# Designing a nanobody against Bacillales thioredoxin

Target, thioredoxin from Bacillales: METWTREQWETVMHDSSKALFYLYTPICGTCMVASKMMEVIHAMRKSIPMGKADLNYIEDLAVDYQIESVPCLLIAEDGVIKEKIYAFQSVPHLLEKIG

Starting nanobody (VHH), numbered sequentially along the chain: QVQLVESGGGLVQAGDSLRLSCAASGLTFSDYIMGWFRQAPGREREFVASIDTDGSTFYGTDSVKGRFAISRDNAKNTMYLQMNSLKPEDTAVYYCAAERGRYGPGSKLYWGQGTQVTVSS

This is the structural model for those sequences.
Amino acid sequence: METWTREQWETVMHDSSKALFYLYTPICGTCMVASKMMEVIHAMRKSIPMGKADLNYIEDLAVDYQIESVPCLLIAEDGVIKEKIYAFQSVPHLLEKIG
Amino acid sequence: QVQLVESGGGLVQAGDSLRLSCAASGLTFSDYIMGWFRQAPGREREFVASIDTDGSTFYGTDSVKGRFAISRDNAKNTMYLQMNSLKPEDTAVYYCAAERGRYGPGSKLYWGQGTQVTVSS
């Protein structure tokens, strides 16, 4: 899964009917599990643009998007944020949210 | 001012044990995820272990998980890494790190200065 800057994310979000942005930090232990779930989803939904970022390097996005914790999955549809997911739970649960 | 100070590093023989400590000040310790990272010469800094605010523990690789144990003592504002069955490949500078469990304005990852662990064969 590709690492995106904020600018890359916002370009993809604007240009795509659906886009995912996965936010993590390196110390976050629950992010280790979430990252594995995201790699499975990436393999299962190759037509959906997906990227990731270490939230420590895009602090202004965290403020502007009101990110409360990591792991966090942003789901954008038609250029707007549809959901912010903090409780990943399982791959099937995430696939229900993604569509 | 947040300060993280590692101690307990040193030169040891393969098979020995060491316990690293990280004393934290300038933060509400129980609100922080605490972790250990290490960096060997010429290599990228790698995740070793973390312990969340609820005491849940996470380890970077299987070889570390079976030999290393992370713990915290919130009353002493101190995190520990018990390292058993040390191998030459464990030789690195070990860094303490802290991040607030709830991300918000002004949140950041804090780093200690590091403590050297050298394991001779």

All structures and binding effects described here come from computation, not from measurement.

## The CDR loops and target Ile27 and Glu68

Step 1 mutates the binder's tyrosine 103 to glutamine. This CDR3 tyrosine rests against target Leu55 and Ala62, and its backbone hydrogen-bonds to that of target Glu68. Predicted affinity falls, so the starting design remains the incumbent, the best design so far. The variant cannot be placed reliably on the target. A flexible, polar glutamine probably cannot replace the broad ring that covers these nonpolar side chains.

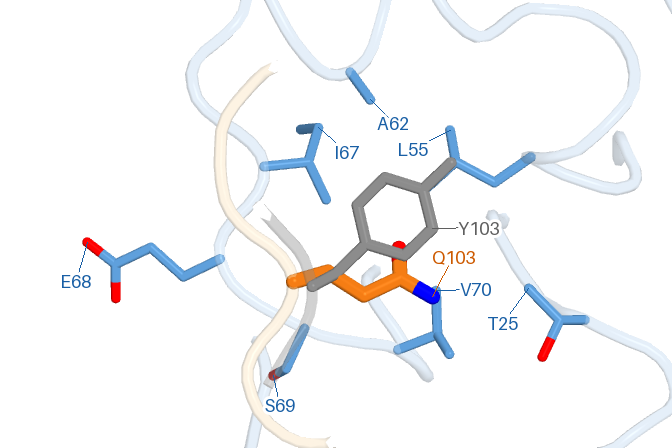
Tyrosine 103 to glutamine near target Leu55, Ala62 and Glu68, with the old side chain in gray, the new one in orange and target residues in blue. Here and below, any dashes link polar atoms that lie close in one sampled model; some don't hold up in repeat predictions, and the text doesn't count them.

Step 2 changes glycine 35 to arginine in CDR1, where the glycine only grazes target Ile27. The variant is predicted to bind much more weakly and is dropped. No dependable binding arrangement emerges. Glycine has no side chain, and the space it leaves may be what lets Ile27 settle against the nanobody.

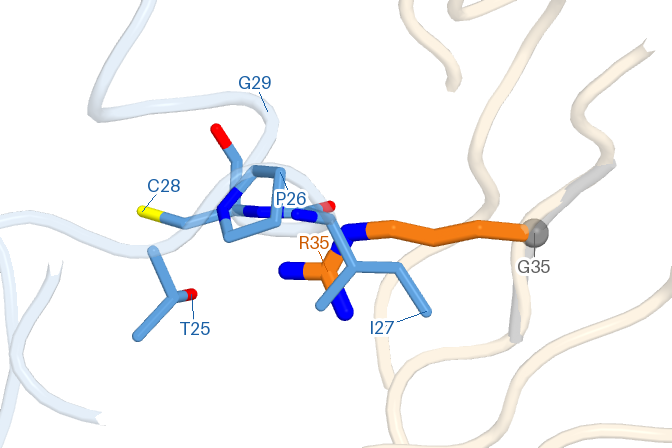
Glycine 35 to arginine, overlaid on the incumbent's pose, with target Pro26, Ile27 and Cys28.

Step 3 takes tyrosine 59 to glutamine, altering a CDR2 residue in faint contact with target Met32. This is expected to hurt, and the incumbent stays. The modelled complex becomes uncertain, which the loss of so small a contact does not explain.

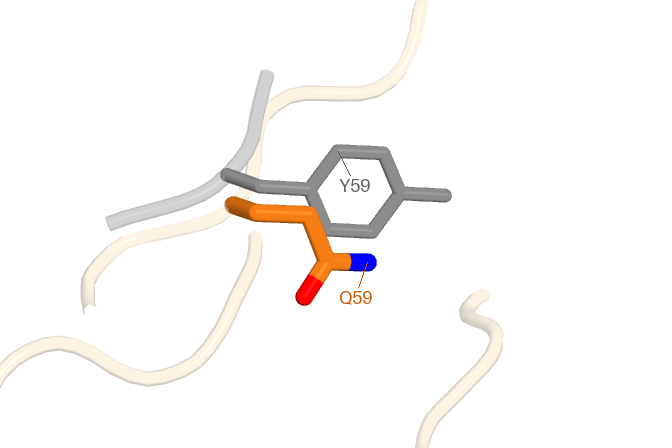
Tyrosine 59 to glutamine, with no target residue close enough to draw.

In step 4 the mutation is glycine 101 to lysine, at a CDR3 position with no consistent target contact. Predicted affinity rises sharply, and the variant becomes the incumbent. Lys101 only brushes target Glu68 and Ser69, too little to account for the gain. Its positive charge may complement the acidic Glu68, or replacing a flexible glycine may steady the loop.

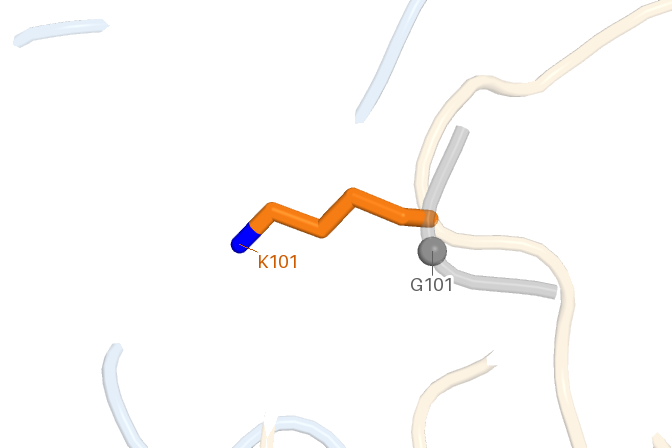
Glycine 101 to lysine, with no target residue near enough to be shown.

Step 5 mutates tyrosine 103 to tryptophan. In the current incumbent, the tyrosine lies against target Leu55 and Glu68, hydrogen-bonds to Asn56 and keeps its backbone bond with Glu68. The variant is predicted to bind more tightly and takes over, carrying Lys101 with it. Trp103 retains the backbone bond and spreads across target Thr25, Leu55, Asn56, Ala62 and Glu68, though the hydrogen bond to Asn56 is gone. Taken with the glutamine result, this suggests that the site rewards aromatic surface more than polar side-chain bonding.

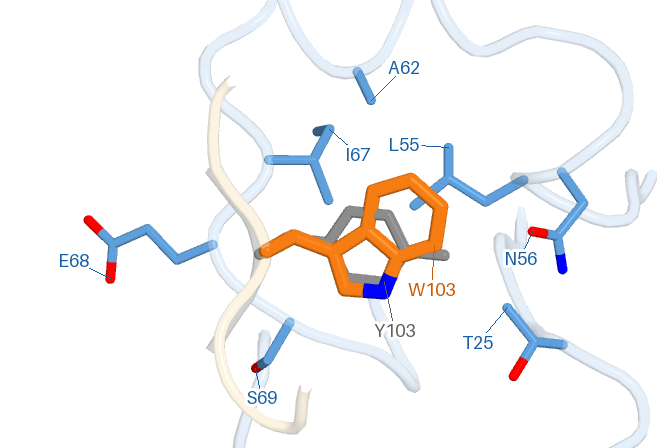
Tyrosine 103 to tryptophan among target Thr25, Leu55, Asn56, Ala62 and Glu68.

## The target surface from Pro26 to Thr30

Step 6 changes alanine 98 to proline near the start of CDR3, where the alanine lightly touches target Ile27. The mutation is expected to hurt badly and is not kept. The nanobody no longer has a well-defined position on the target. Proline restricts the backbone and lacks an amide hydrogen, so it may distort the base of the loop.

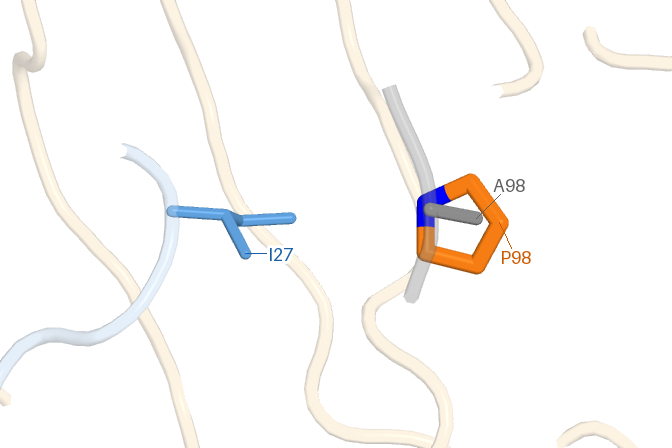
Alanine 98 to proline beside target Ile27.

Step 7 tests phenylalanine 58 to tyrosine in CDR2, whose ring lies over target Gly29 and Thr30. Predicted affinity is essentially unchanged, and the incumbent keeps Phe58. The tyrosine still covers Gly29 but loses Thr30. A flat ring can approach closely where the target has a glycine, and the added hydroxyl appears to offer no net benefit.

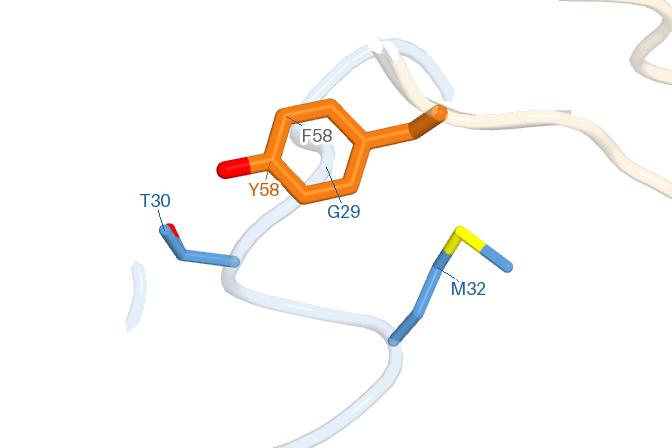
Phenylalanine 58 to tyrosine with target Gly29, Thr30 and Met32.

Step 8 mutates isoleucine 33 to alanine, at a CDR1 position that nestles against target Ile27. Predicted affinity falls steeply, leaving the incumbent in place. Ala33 scarcely reaches Ile27. The shorter side chain probably opens a gap in the hydrophobic wall around that residue.

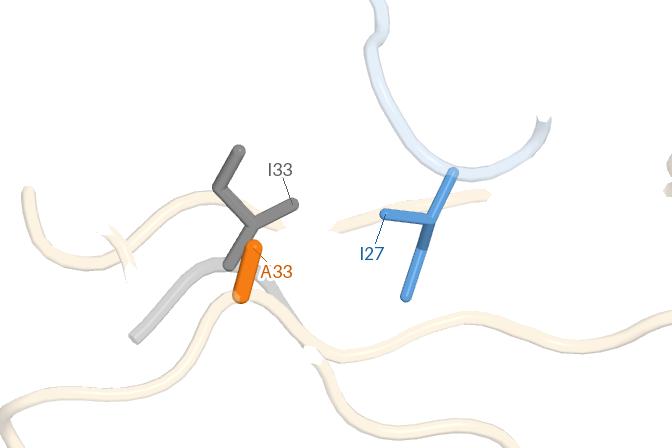
Isoleucine 33 to alanine next to target Ile27.

For step 9, the mutation is leucine 109 to phenylalanine. This CDR3 leucine also sits against target Ile27, and its backbone hydrogen-bonds to target Asn56. The variant is predicted to bind far more weakly and is discarded. Phe109 touches Ile27 and Asn56 without the hydrogen bond, while the binder's framework Phe47 gains contact with Ile27. Added contact need not mean a better fit: the rigid ring may shift how Ile27 is seated.

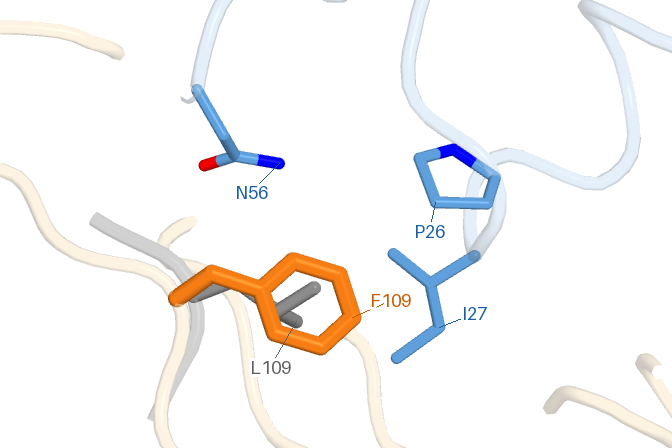
Leucine 109 to phenylalanine with target Pro26, Ile27 and Asn56.

## CDR3 and the rest of the binding face

Step 10 changes serine 107 to aspartate in CDR3, where the serine makes a glancing contact with target Glu59. Predicted affinity falls, and the serine stays. Asp107 has no lasting contact with the target. Repulsion between the aspartate and the nearby glutamate is a plausible cause.

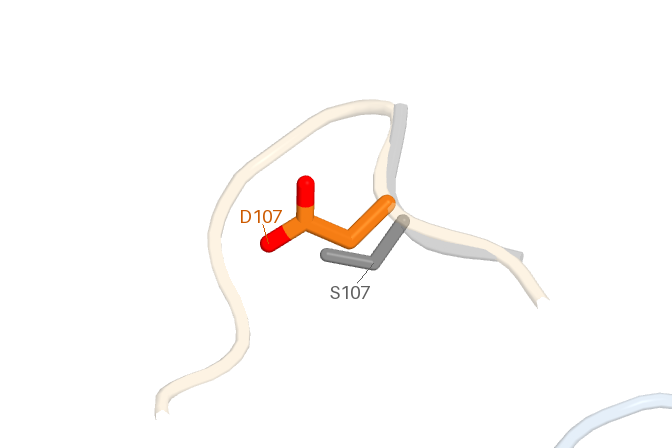
Serine 107 to aspartate, with no target residue within drawing range.

Step 11 combines glycine 35 to glutamate with leucine 109 to valine. The glycine skims target Ile27, while the leucine contacts Ile27 and bonds through its backbone to target Asn56. Together they are expected to hurt severely, and neither is kept. The prediction gives no trustworthy complex. Glutamate may crowd Ile27 with a charge, and valine may be too short to cover it, but their effects cannot be separated.

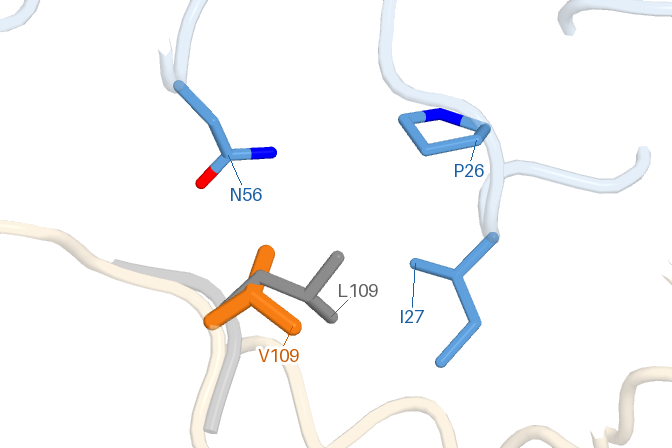
Leucine 109 to valine, overlaid on the incumbent's pose, with target Pro26, Ile27 and Asn56.

Step 12 pairs glutamate 99 to serine with leucine 109 to phenylalanine. The CDR3 glutamate hydrogen-bonds to target Thr25 and Asn56 and leans on Thr25 and Ile27; the leucine has the Ile27 and Asn56 contacts just described. The incumbent holds, as predicted affinity drops sharply. The variant's placement is uncertain. Serine may be too short to reach the glutamate's partners, but Phe109 alone already brings a large predicted loss, so the serine's share is unknown.

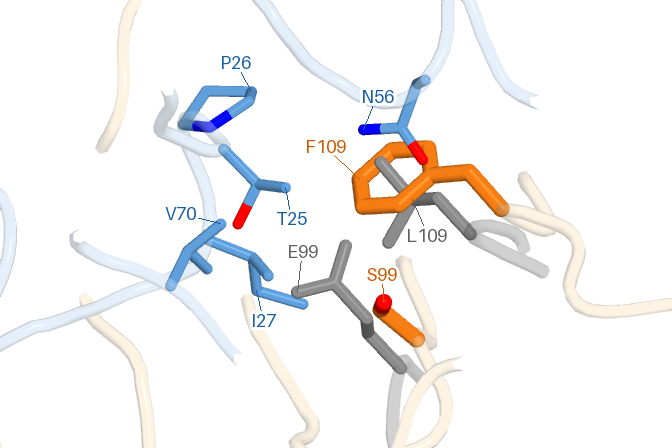
Glutamate 99 to serine and leucine 109 to phenylalanine, with target Thr25, Pro26, Ile27 and Asn56.

In step 13, glycine 35 to phenylalanine accompanies phenylalanine 58 to serine. The glycine lies at the edge of target Ile27, and the original ring covers target Gly29 and Thr30. This variant is predicted to bind much more weakly and is set aside. It yields no reliable pose. Added bulk at 35 or the missing ring at 58 could be responsible. Every variant that replaces Gly35 fares poorly, whatever the charge, which points toward a lack of room, although only arginine is tested alone.

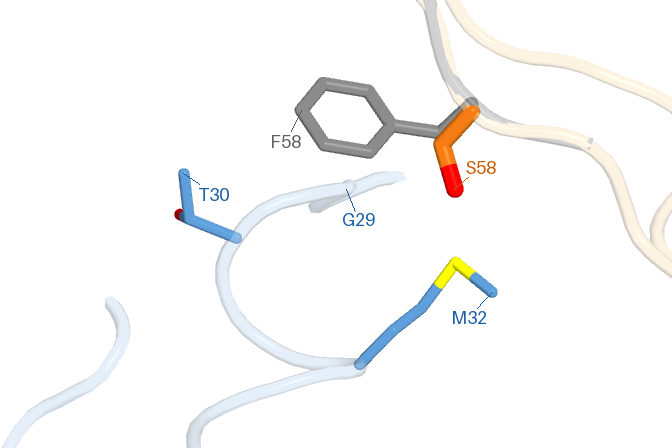
Phenylalanine 58 to serine, overlaid on the incumbent's pose, with target Gly29, Thr30 and Met32.

Step 14 makes serine 50 to asparagine in CDR2 and arginine 102 to lysine in CDR3. The serine touches target Ile27 and hydrogen-bonds to its backbone, and the arginine forms a salt bridge with target Glu68. Predicted affinity falls a long way, so both are rejected. Asn50 keeps the hydrogen bond but loses the close fit to Ile27, and Lys102 hardly reaches Glu68. Elsewhere, binder Leu109 gains target Pro26 and binder Phe58 loses target Thr30. The interface seems to shift, though neither mutation can be singled out.

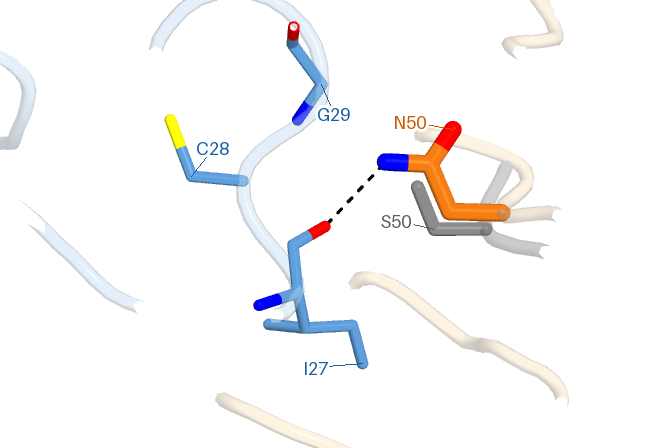
Serine 50 to asparagine with target Ile27, Cys28 and Gly29.

Step 15 introduces alanine 97 to leucine and serine 107 to histidine, both in CDR3. The alanine is in marginal contact with target Ile27, as the serine is with target Glu59. The pair is expected to hurt considerably, and the incumbent is unchanged. The complex cannot be modelled with confidence. Either larger side chain might crowd its surroundings, but the contacts do not settle the cause.

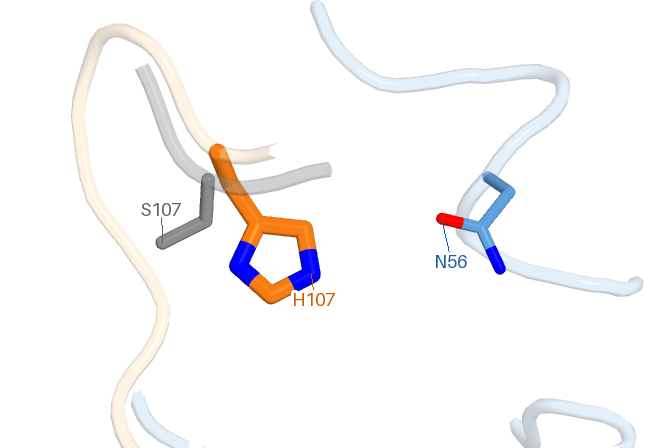
Serine 107 to histidine near target Asn56.

Step 16 joins glutamate 99 to glutamine with arginine 102 to tyrosine. The glutamate bonds to target Thr25 and Asn56 and contacts Ile27, while the arginine supplies the salt bridge to target Glu68. The variant is predicted to bind more tightly and becomes the incumbent. Gln99 keeps only the hydrogen bond to Asn56, Tyr102 rests on target Ser69, and binder Leu109 loses its backbone bond to Asn56. The contacts alone do not explain the gain, and neither mutation is tested separately. A neutral amide may be cheaper to bury than a carboxylate, and the new ring may make up for the salt bridge.

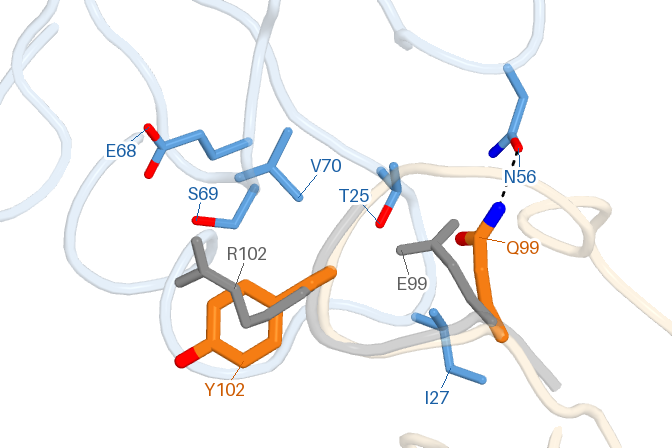
Glutamate 99 to glutamine and arginine 102 to tyrosine, with target Thr25, Asn56, Glu68 and Ser69.

## The interface as a whole

The best design is the incumbent after step 16, carrying Gln99, Lys101, Tyr102 and Trp103, all in CDR3. It is predicted to bind far more tightly than the starting nanobody, and its interface is modelled with confidence.

Final sequence: QVQLVESGGGLVQAGDSLRLSCAASGLTFSDYIMGWFRQAPGREREFVASIDTDGSTFYGTDSVKGRFAISRDNAKNTMYLQMNSLKPEDTAVYYCAAQRKYWGPGSKLYWGQGTQVTVSS

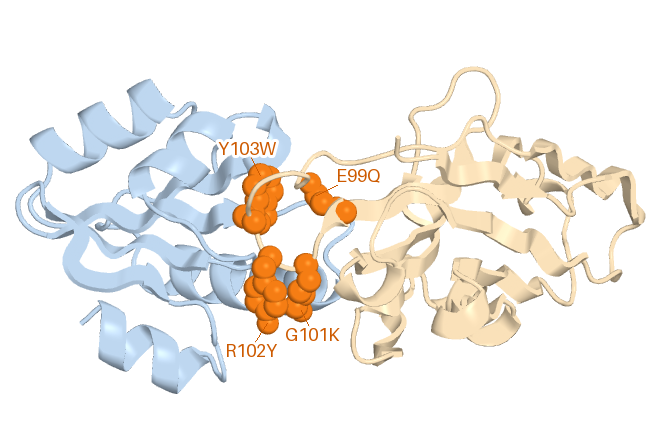
The whole final complex, with the target in pale blue, the binder in pale orange and the side chains that differ from the start as orange spheres.

The predictions favor a snug, mostly hydrophobic cradle for target Ile27. It is formed by binder Ile33, Phe37 and Leu109, with Ser50 bonding to the target backbone and Gly35 apparently leaving room. Alongside it, the modelled interface uses a ring at binder position 58, phenylalanine or tyrosine, over target Gly29, and Phe47 against target Met32.

In CDR3, they favor a large aromatic residue at 103, with tryptophan the best tried, covering target Leu55, Asn56 and Ala62 while its backbone bonds to Glu68. They also favor lysine over glycine at 101 and, as a pair, Gln99 bonding to target Asn56 with Tyr102 on target Ser69. With that pair, the salt bridge to Glu68 appears dispensable.

The predictions argue against filling position 35, shrinking Ile33, putting phenylalanine at 109 or proline at 98, trading the rings at 59 or 103 for glutamine, and placing a negative charge at 107 near target Glu59.